# Tuning a nanobody against a DUF2007 domain-containing protein

The target, a DUF2007 domain-containing protein from a Syntrophomonadaceae bacterium, poses a problem of mixed chemistry. Its largely helical binding site sets greasy leucine, valine and methionine side chains beside serines and glutamates. A binder has to cover the nonpolar surface while offering partners to the polar groups it takes away from water. Nothing here is measured: every structure and every effect is a computed prediction.

Target sequence: MNCPQCKQRLTSQSLTCANCGYDINSANWVLLTKVYPPNDLVIESLLISYGILHKMIRHDIPQMPVTVGPLAEVKVMVPEQVLSEAQALLEEMSQESE

Starting nanobody sequence: QVQLQESGGGLVQPGGSLRLSCTASESISSFGLMGWYRQISGKERELVARIFKRNDRTDYSDSVKGRFTITRDNTKNTVYLQMNSLKRGDTAVYYCNALRRRNREINVIWGQGTQVTVSS

Backbone model:
Amino acid sequence: MNCPQCKQRLTSQSLTCANCGYDINSANWVLLTKVYPPNDLVIESLLISYGILHKMIRHDIPQMPVTVGPLAEVKVMVPEQVLSEAQALLEEMSQESE
Amino acid sequence: QVQLQESGGGLVQPGGSLRLSCTASESISSFGLMGWYRQISGKERELVARIFKRNDRTDYSDSVKGRFTITRDNTKNTVYLQMNSLKRGDTAVYYCNALRRRNREINVIWGQGTQVTVSS
């Protein structure tokens, strides 16, 4: 994952960016999009590949996953500093061809 | 009403090879991302491989790197997954998917799946 502020790669052991001091715990998390399984798997893997820090907010628990119905909705959250970058990534998936 | 049709699954011995095909009912140039996921019995679907439209970038899960290759043929509206050196742990239903943004919404299309069974 990349730091939302300076874009340097974050270490898996740090809650603070070693380059610029950004505190991940104090991030203002904003909504990027809502999806239903199994589509959440595609969105999450895409954000990972671009190094975009994210959270997947689910109504279930890992031991009792919910994959159908209204409670299956997954909120994809990102720090506000990367919202525009994440939105631009999703816009690249636009259907401009024909 | 785009449809994806997977084919090429079947029974193969460990160490064998299979090639999966995923053919779309319309031009695949409308999708920014296409890929293969698999569902091992009793588990959630997981990424296997994907290919991006813009630069033909490919990503693979660690479990298949060096053994599987994804390719795209726009003239046949088809994405392929070449699977070499198959292991029993590769036994799963393999699903093709395609992602595009349409009408400001994320649109993900899934195929019905094709069974791959690796058994001696």

Numbering runs sequentially along each chain, without an antibody numbering scheme. Mutations are always in the binder, whose variable loops are CDR1, CDR2 and CDR3. Each variant is built on and compared with the template, the best design up to that point.

## Ser29Thr

Under Ser29Thr, predicted binding is essentially unaffected. The CDR1 serine has no lasting contact, and threonine only grazes target Glu96, so the extra methyl group seems to have little to bury.

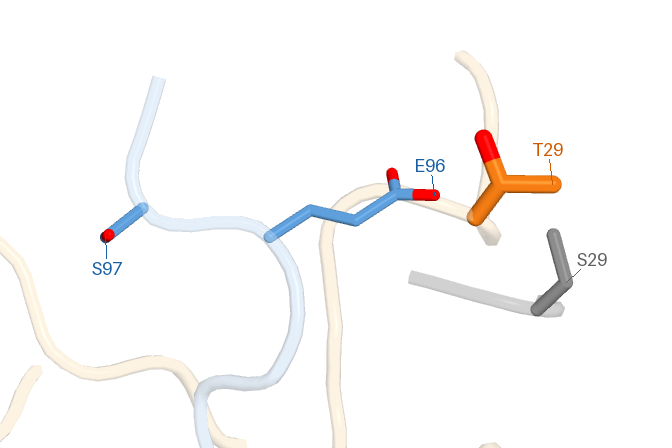
Ser29Thr near target Glu96 and Ser97, with the old side chain gray, the new one orange and target residues blue. Here and below, any dashes link polar atoms that lie close in one sampled model; the discussion ignores those that don't recur across predictions.

## Phe52Asn + Arg57Lys + Asn97Lys

The predicted effect of Phe52Asn + Arg57Lys + Asn97Lys on affinity is severely detrimental. In the template's CDR2, Phe52 rests against target Leu46 and Tyr50, and Arg57 hydrogen-bonds to the target's Ser49 backbone. Asn97 in CDR3 skims target Val42. The variant cannot be placed reliably, so its contacts are unknown and no one mutation can be blamed.

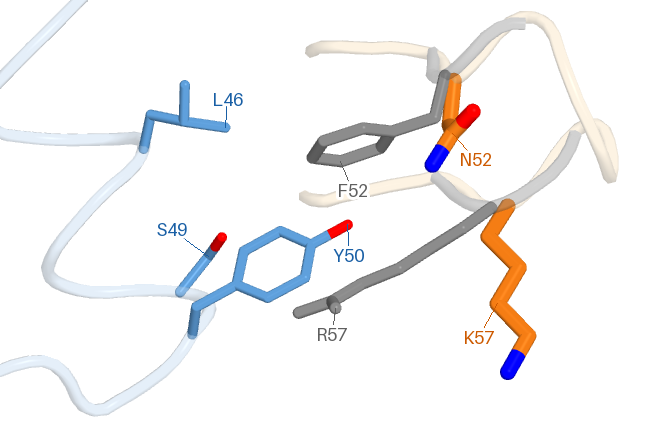
Phe52Asn and Arg57Lys, laid onto the template's pose, with target Leu46, Ser49 and Tyr50.

## Asn97Val

The binder bearing Asn97Val is expected to stick about as well as the template. Valine, like asparagine, only brushes target Val42, probably too lightly for a greasier side chain to matter.

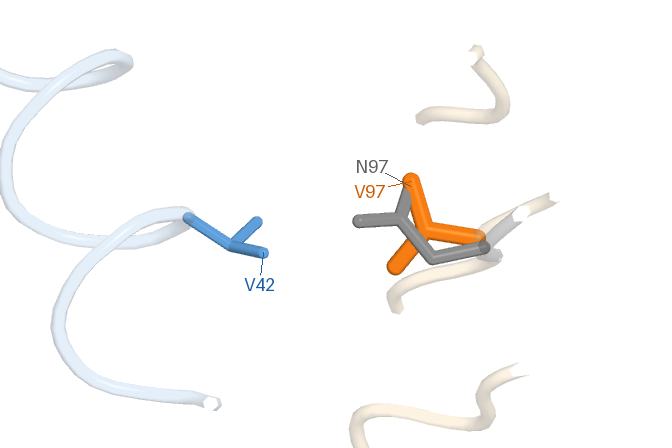
Asn97Val beside target Val42.

## Lys53Tyr

With Lys53Tyr, the binder is predicted to hold the target much as the template does. This CDR2 residue exchanges a faint contact with target Ser97 for one with Gln95, and the ring finds no substantial partner.

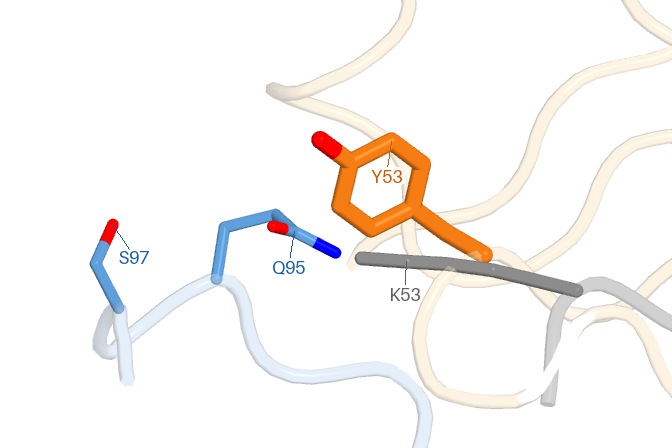
Lys53Tyr with target Gln95 and Ser97.

## Leu99Ile + Arg102Lys + Ile106Val

Under Leu99Ile + Arg102Lys + Ile106Val, all in CDR3, modelled binding hardly changes. Ile99 keeps leucine's contacts with target Val42 and Met93, and Lys102 just reaches target Gln95. The shorter Val106 retains target Ile43 but loses Leu90. New contacts elsewhere, including a salt bridge from binder Arg57 to target Glu92, may offset that loss.

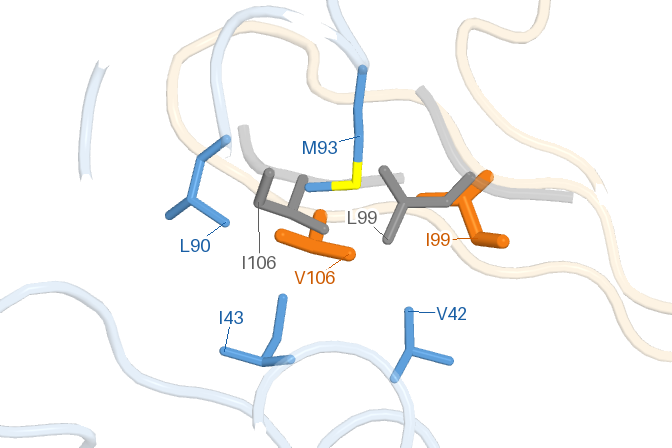
Leu99Ile and Ile106Val with target Val42, Ile43, Leu90 and Met93.

## Gly32Ile + Arg101Leu + Ile106Asp

For Gly32Ile + Arg101Leu + Ile106Asp, the computed effect on affinity is strongly detrimental, and no dependable complex emerges. In the template, CDR1 Gly32 lies just within reach of target Met93. CDR3 Arg101 lies along target Leu90, Met93 and Ser94 and forms a salt bridge with Glu91, while Ile106 covers target Ile43 and Leu90. Putting a charge against that greasy pair could be costly, but the three mutations cannot be separated.

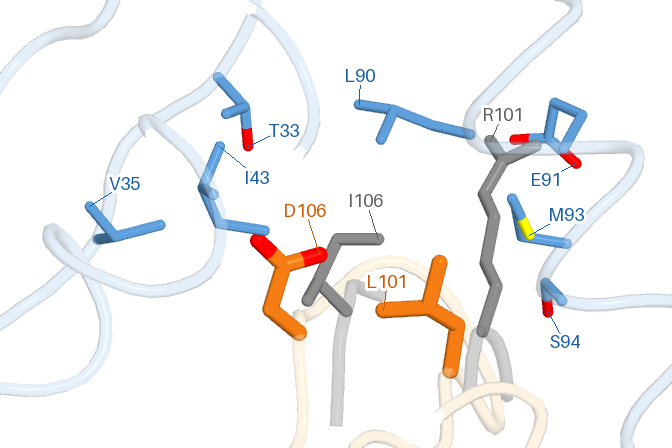
Arg101Leu and Ile106Asp with target residues including Ile43, Leu90, Glu91 and Met93.

## Lys53Arg

The binder bearing Lys53Arg is predicted to stick better than the template. Where lysine only grazes target Ser97, arginine hydrogen-bonds to the backbone of target Glu92 and Ser94 and leans against Glu96. Its guanidinium group can donate several hydrogen bonds at once, which likely explains why it helps where tyrosine does not. This variant becomes the template.

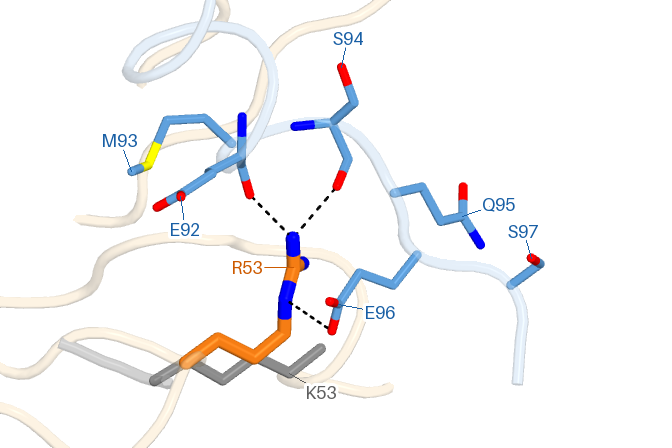
Lys53Arg beside the target stretch from Glu92 to Ser97.

## Val108Thr

With Val108Thr, the binder is predicted to grip far more loosely. Threonine keeps this CDR3 position's contact with target Asn39 and even adds a hydrogen bond to it, so the contacts do not explain the drop. Possibly the hydroxyl costs more to remove from water than the bond repays.

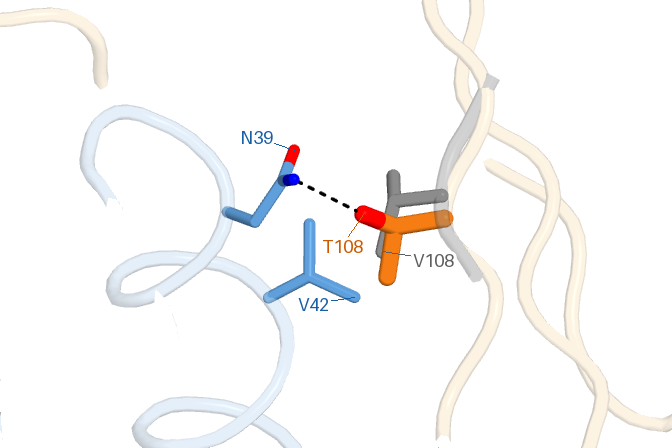
Val108Thr with target Asn39 and Val42.

## Arg57Pro

Under Arg57Pro, predicted binding is worse. In the current template, Arg57 lies against target Tyr50 and hydrogen-bonds to it, whereas proline makes no lasting contact. A new bond from binder Asp59 to target Ser49 apparently fails to compensate, and proline may also constrain the CDR2 backbone.

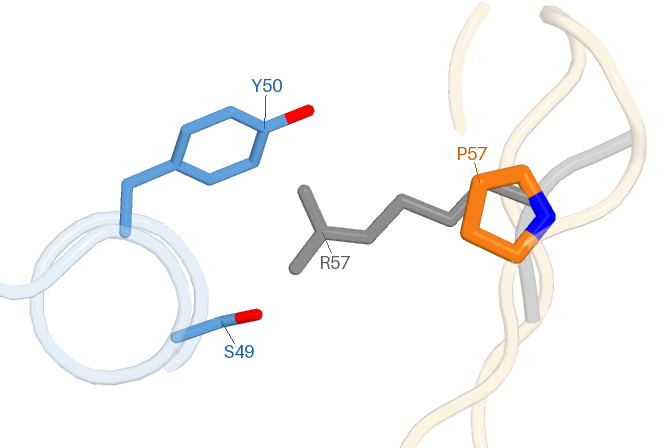
Arg57Pro with target Ser49 and Tyr50.

## Arg101Val

Arg101Val has no appreciable expected effect on affinity. Valine gives up the salt bridge to target Glu91 but still touches Leu90 and Met93, adds Ser94, and keeps the backbone hydrogen bond to Met93. This suggests that the charge at position 101 is dispensable.

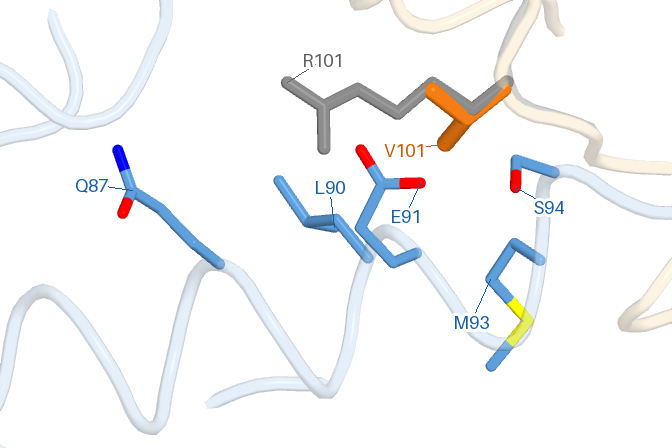
Arg101Val with target Leu90, Glu91, Met93 and Ser94.

## Phe52Asp + Arg54His + Ile106Tyr

The binder bearing Phe52Asp + Arg54His + Ile106Tyr should, by prediction, stick about as well as the template. Asp52 loses target Leu46 but hydrogen-bonds to Tyr50, and binder Leu33 now covers Leu46. In CDR2, His54 turns a glancing contact with target Glu92 into a hydrogen bond. Tyr106 trades target Val35 and Ile43 for Thr33 and Ser94. Three hydrogen bonds vanish elsewhere, so gains and losses seem to cancel.

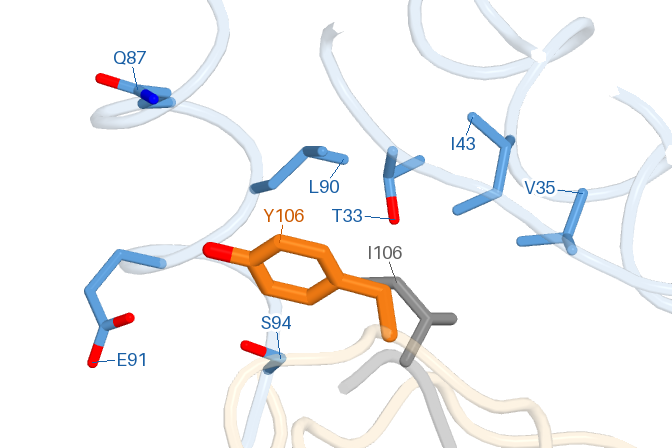
Ile106Tyr with target Thr33, Val35, Ile43, Leu90 and Ser94.

## Ser30Thr + Gly32Val + Arg57Glu

With Ser30Thr + Gly32Val + Arg57Glu, predicted binding is much looser, and the binder's placement is too uncertain to yield contacts. In the template, CDR1 Ser30 touches target Gln95, Gly32 skims Glu92 and Met93, and Arg57 engages Tyr50. Crowding at position 32 and charge reversal near an acidic target surface are both plausible causes.

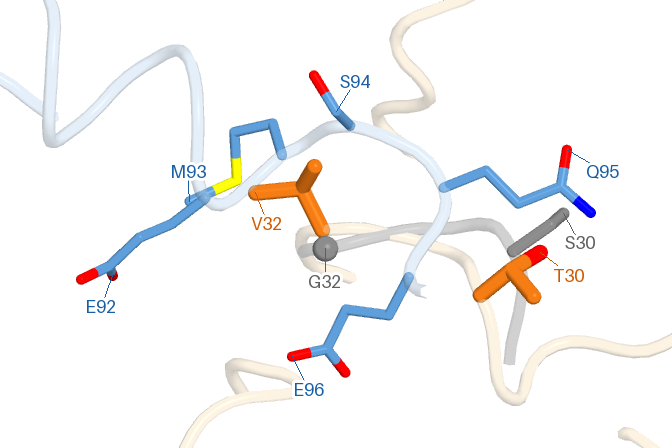
Gly32Val and Ser30Thr, laid onto the template's pose, with target Glu92 through Glu96.

## Arg50His + Arg54Lys + Arg101Leu

Under Arg50His + Arg54Lys + Arg101Leu, predicted binding is far better. His50 in CDR2 drops arginine's hydrogen bonds to target Ser45 but stays against it and keeps the bond to Ser49. Lys54 forms a salt bridge with target Glu92, which Arg54 only grazes. Leu101 forgoes the salt bridge to target Glu91 and nestles against Leu90, Glu91, Met93 and Ser94, preserving the backbone bond to Met93.

Nearby, binder Leu33 gains target Leu46, and framework Tyr37 bonds to the target's Leu41 backbone. The binder may be seating more snugly, though no single mutation can take the credit. All three are carried into the new template.

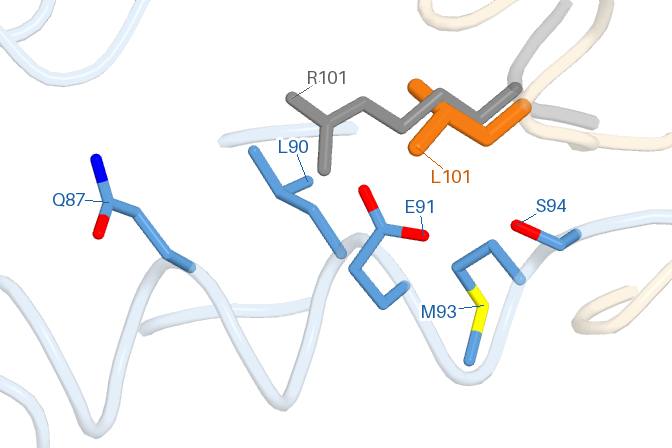
Arg101Leu with target Leu90, Glu91, Met93 and Ser94.

## Arg53Pro + Arg102Gly + Ile106Val

The modelled effect of Arg53Pro + Arg102Gly + Ile106Val on affinity is detrimental. Proline loses both of Arg53's bonds to the target backbone, and the salt bridge from binder Lys54 disappears too. Gly102 gives up a faint contact with target Gln95, and Val106 loses target Thr33. Position 53 is the likeliest cause, given what arginine adds there on its own.

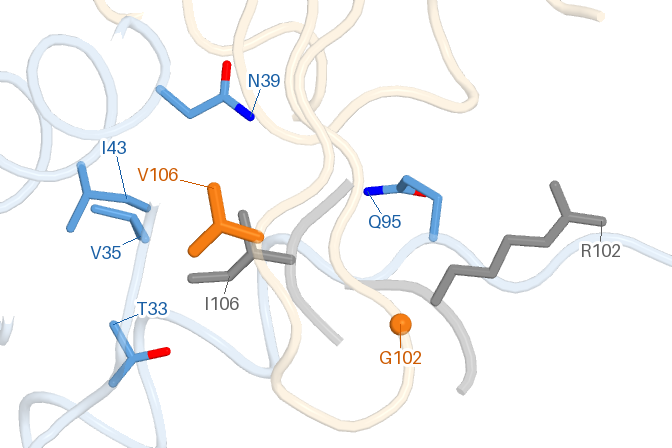
Ile106Val and Arg102Gly with target Thr33, Val35, Ile43 and Gln95.

## Gly32Ile + Phe52Val + Arg100Leu

The binder bearing Gly32Ile + Phe52Val + Arg100Leu is predicted to stick far worse than the template. Ile32 reaches target Leu46 and Leu90, but Val52 loses phenylalanine's contacts with target Ser49 and Met93. In CDR3, Leu100 loses arginine's light touch on target Met93 and Gln95. Binder Arg53 also sheds both bonds to the target backbone, perhaps because bulk at position 32 displaces that stretch.

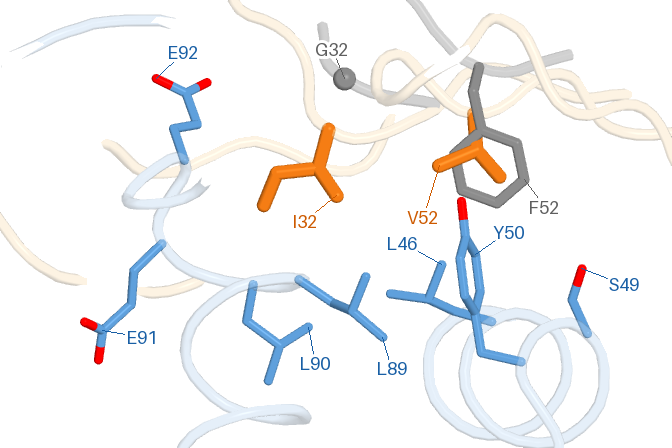
Phe52Val and Gly32Ile with target residues including Leu46, Ser49, Tyr50 and Leu90.

## Ser30Arg + His50Arg + Arg102Leu

With Ser30Arg + His50Arg + Arg102Leu, the binder is expected to hold more loosely. Arg30 makes firmer contact with target Gln95, while Leu102 loses touch with it. Arg50 regains a hydrogen bond to target Ser45, yet binder Leu33 leaves target Leu46 and binder Tyr37 leaves Leu41. The longer side chain at position 50 may hinder that close fit.

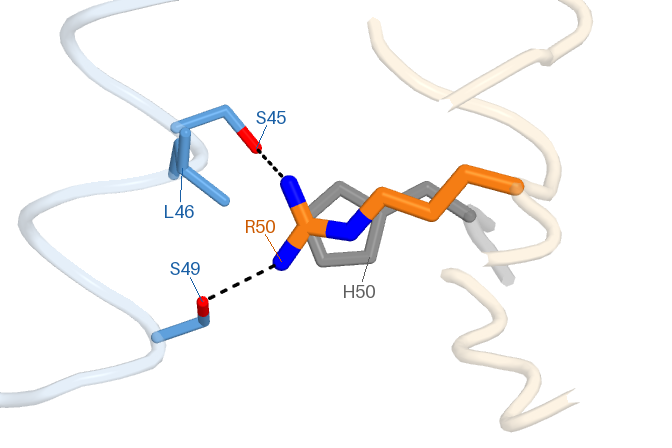
His50Arg with target Ser45, Leu46 and Ser49.

## Gly32His + Lys54Tyr + Arg100Ser

Under Gly32His + Lys54Tyr + Arg100Ser, computed binding is worse. His32 presses on target Met93, Tyr54 touches target Glu92 without lysine's salt bridge, and Ser100 makes no lasting contact. Binder Arg53 again loses its bonds to the target backbone. The added packing apparently cannot replace these polar links.

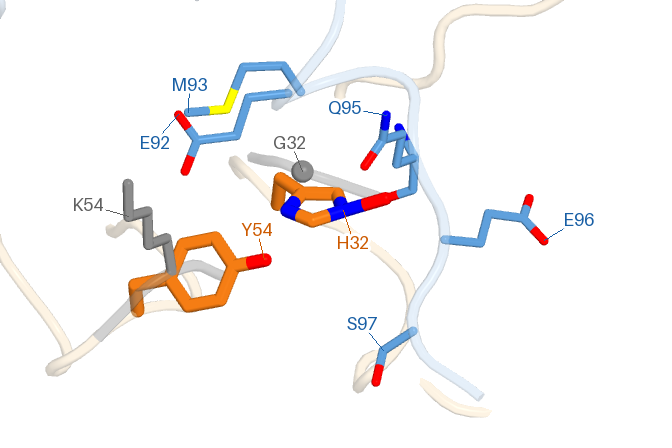
Gly32His and Lys54Tyr with target Glu92, Met93 and Gln95.

## His50Arg + Leu99Phe + Leu101Val

The predicted effect of His50Arg + Leu99Phe + Leu101Val on affinity is heavily detrimental. Arg50 adds hydrogen bonds to target Ser45, and Phe99 extends to target Leu90. Val101 loses target Glu91 and Ser94 but gains a backbone bond to Gln95. Binder Leu33 again leaves target Leu46, and binder Tyr37 loses its bond to Leu41. Larger residues at 50 and 99 may prop the surfaces apart, although neither is tested alone.

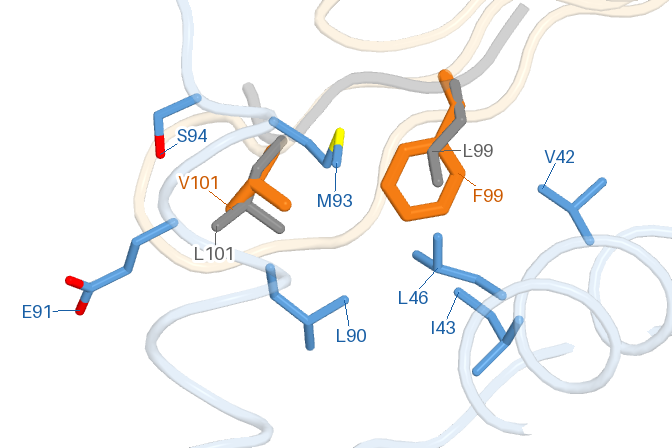
Leu101Val and Leu99Phe with target Val42, Ile43, Leu90 and Met93.

## Leu101Ile + Arg104Gly + Val108Ile

The binder bearing Leu101Ile + Arg104Gly + Val108Ile is predicted to stick about as well as the template. Ile101 loses target Glu91 but adds a backbone bond to Gln95, and CDR3 position 104 stays clear of the target. Ile108 reaches beyond target Asn39 to Val42 and Ile43, while binder Leu99 loses Ile43. The nonpolar contacts seem simply to be redistributed.

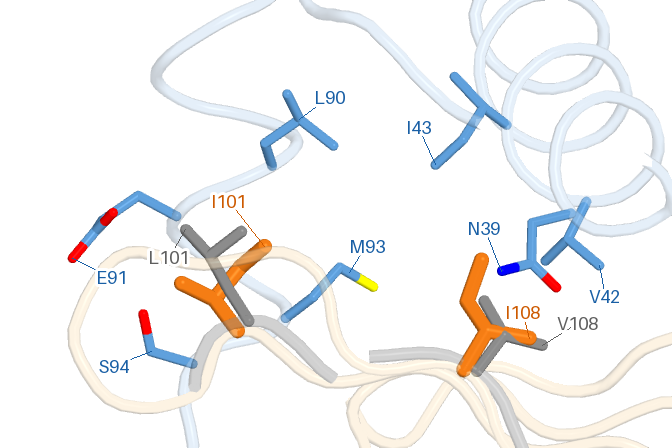
Leu101Ile and Val108Ile with target Asn39, Val42, Ile43, Leu90 and Met93.

## The resulting design

The best design overall carries Arg50His + Lys53Arg + Arg54Lys + Arg101Leu. Its interface is modelled with confidence, and its predicted binding is far better than that of the starting nanobody.

Final sequence: QVQLQESGGGLVQPGGSLRLSCTASESISSFGLMGWYRQISGKERELVAHIFRKNDRTDYSDSVKGRFTITRDNTKNTVYLQMNSLKRGDTAVYYCNALRLRNREINVIWGQGTQVTVSS

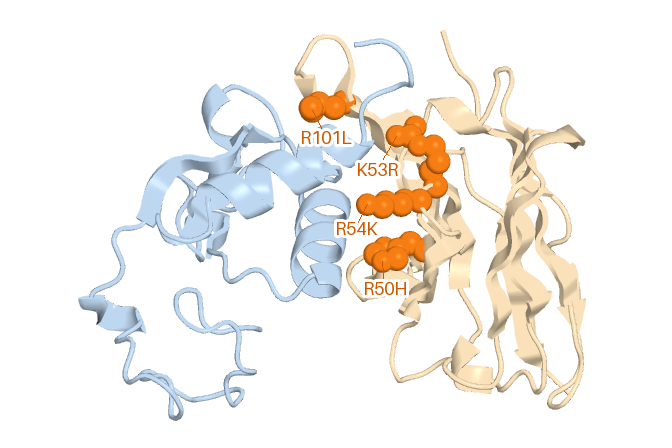
The whole final complex, with the target pale blue, the binder pale orange and side chains that differ from the start as orange spheres.

## What this target wants

The predictions favor aliphatic side chains at binder positions 99, 101 and 108, facing target Asn39, Val42, Ile43, Leu90 and Met93. Position 101 keeps a backbone bond to Met93 and needs no charge. Binder Ile106 and Phe52 extend this nonpolar cover, though each can be replaced in some combinations. Framework Tyr37 and Trp110, never varied, hold the target helix around Val42.

In CDR2, the predictions favor well-placed polar groups: Arg53 for the target's Glu92 and Ser94 backbone, and Arg57 beside target Ser49 and Tyr50. His50 facing target Ser49 and Lys54 facing Glu92 also belong, though their support comes only from combined mutations.

They disfavor threonine at 108 and proline at 57, and probably proline at 53. Every variant that replaces Gly32 or restores Arg50 also fares worse, always alongside other changes. An extra hydrogen bond or a larger side chain is no gain in itself, and seems to help only when the surrounding fit survives.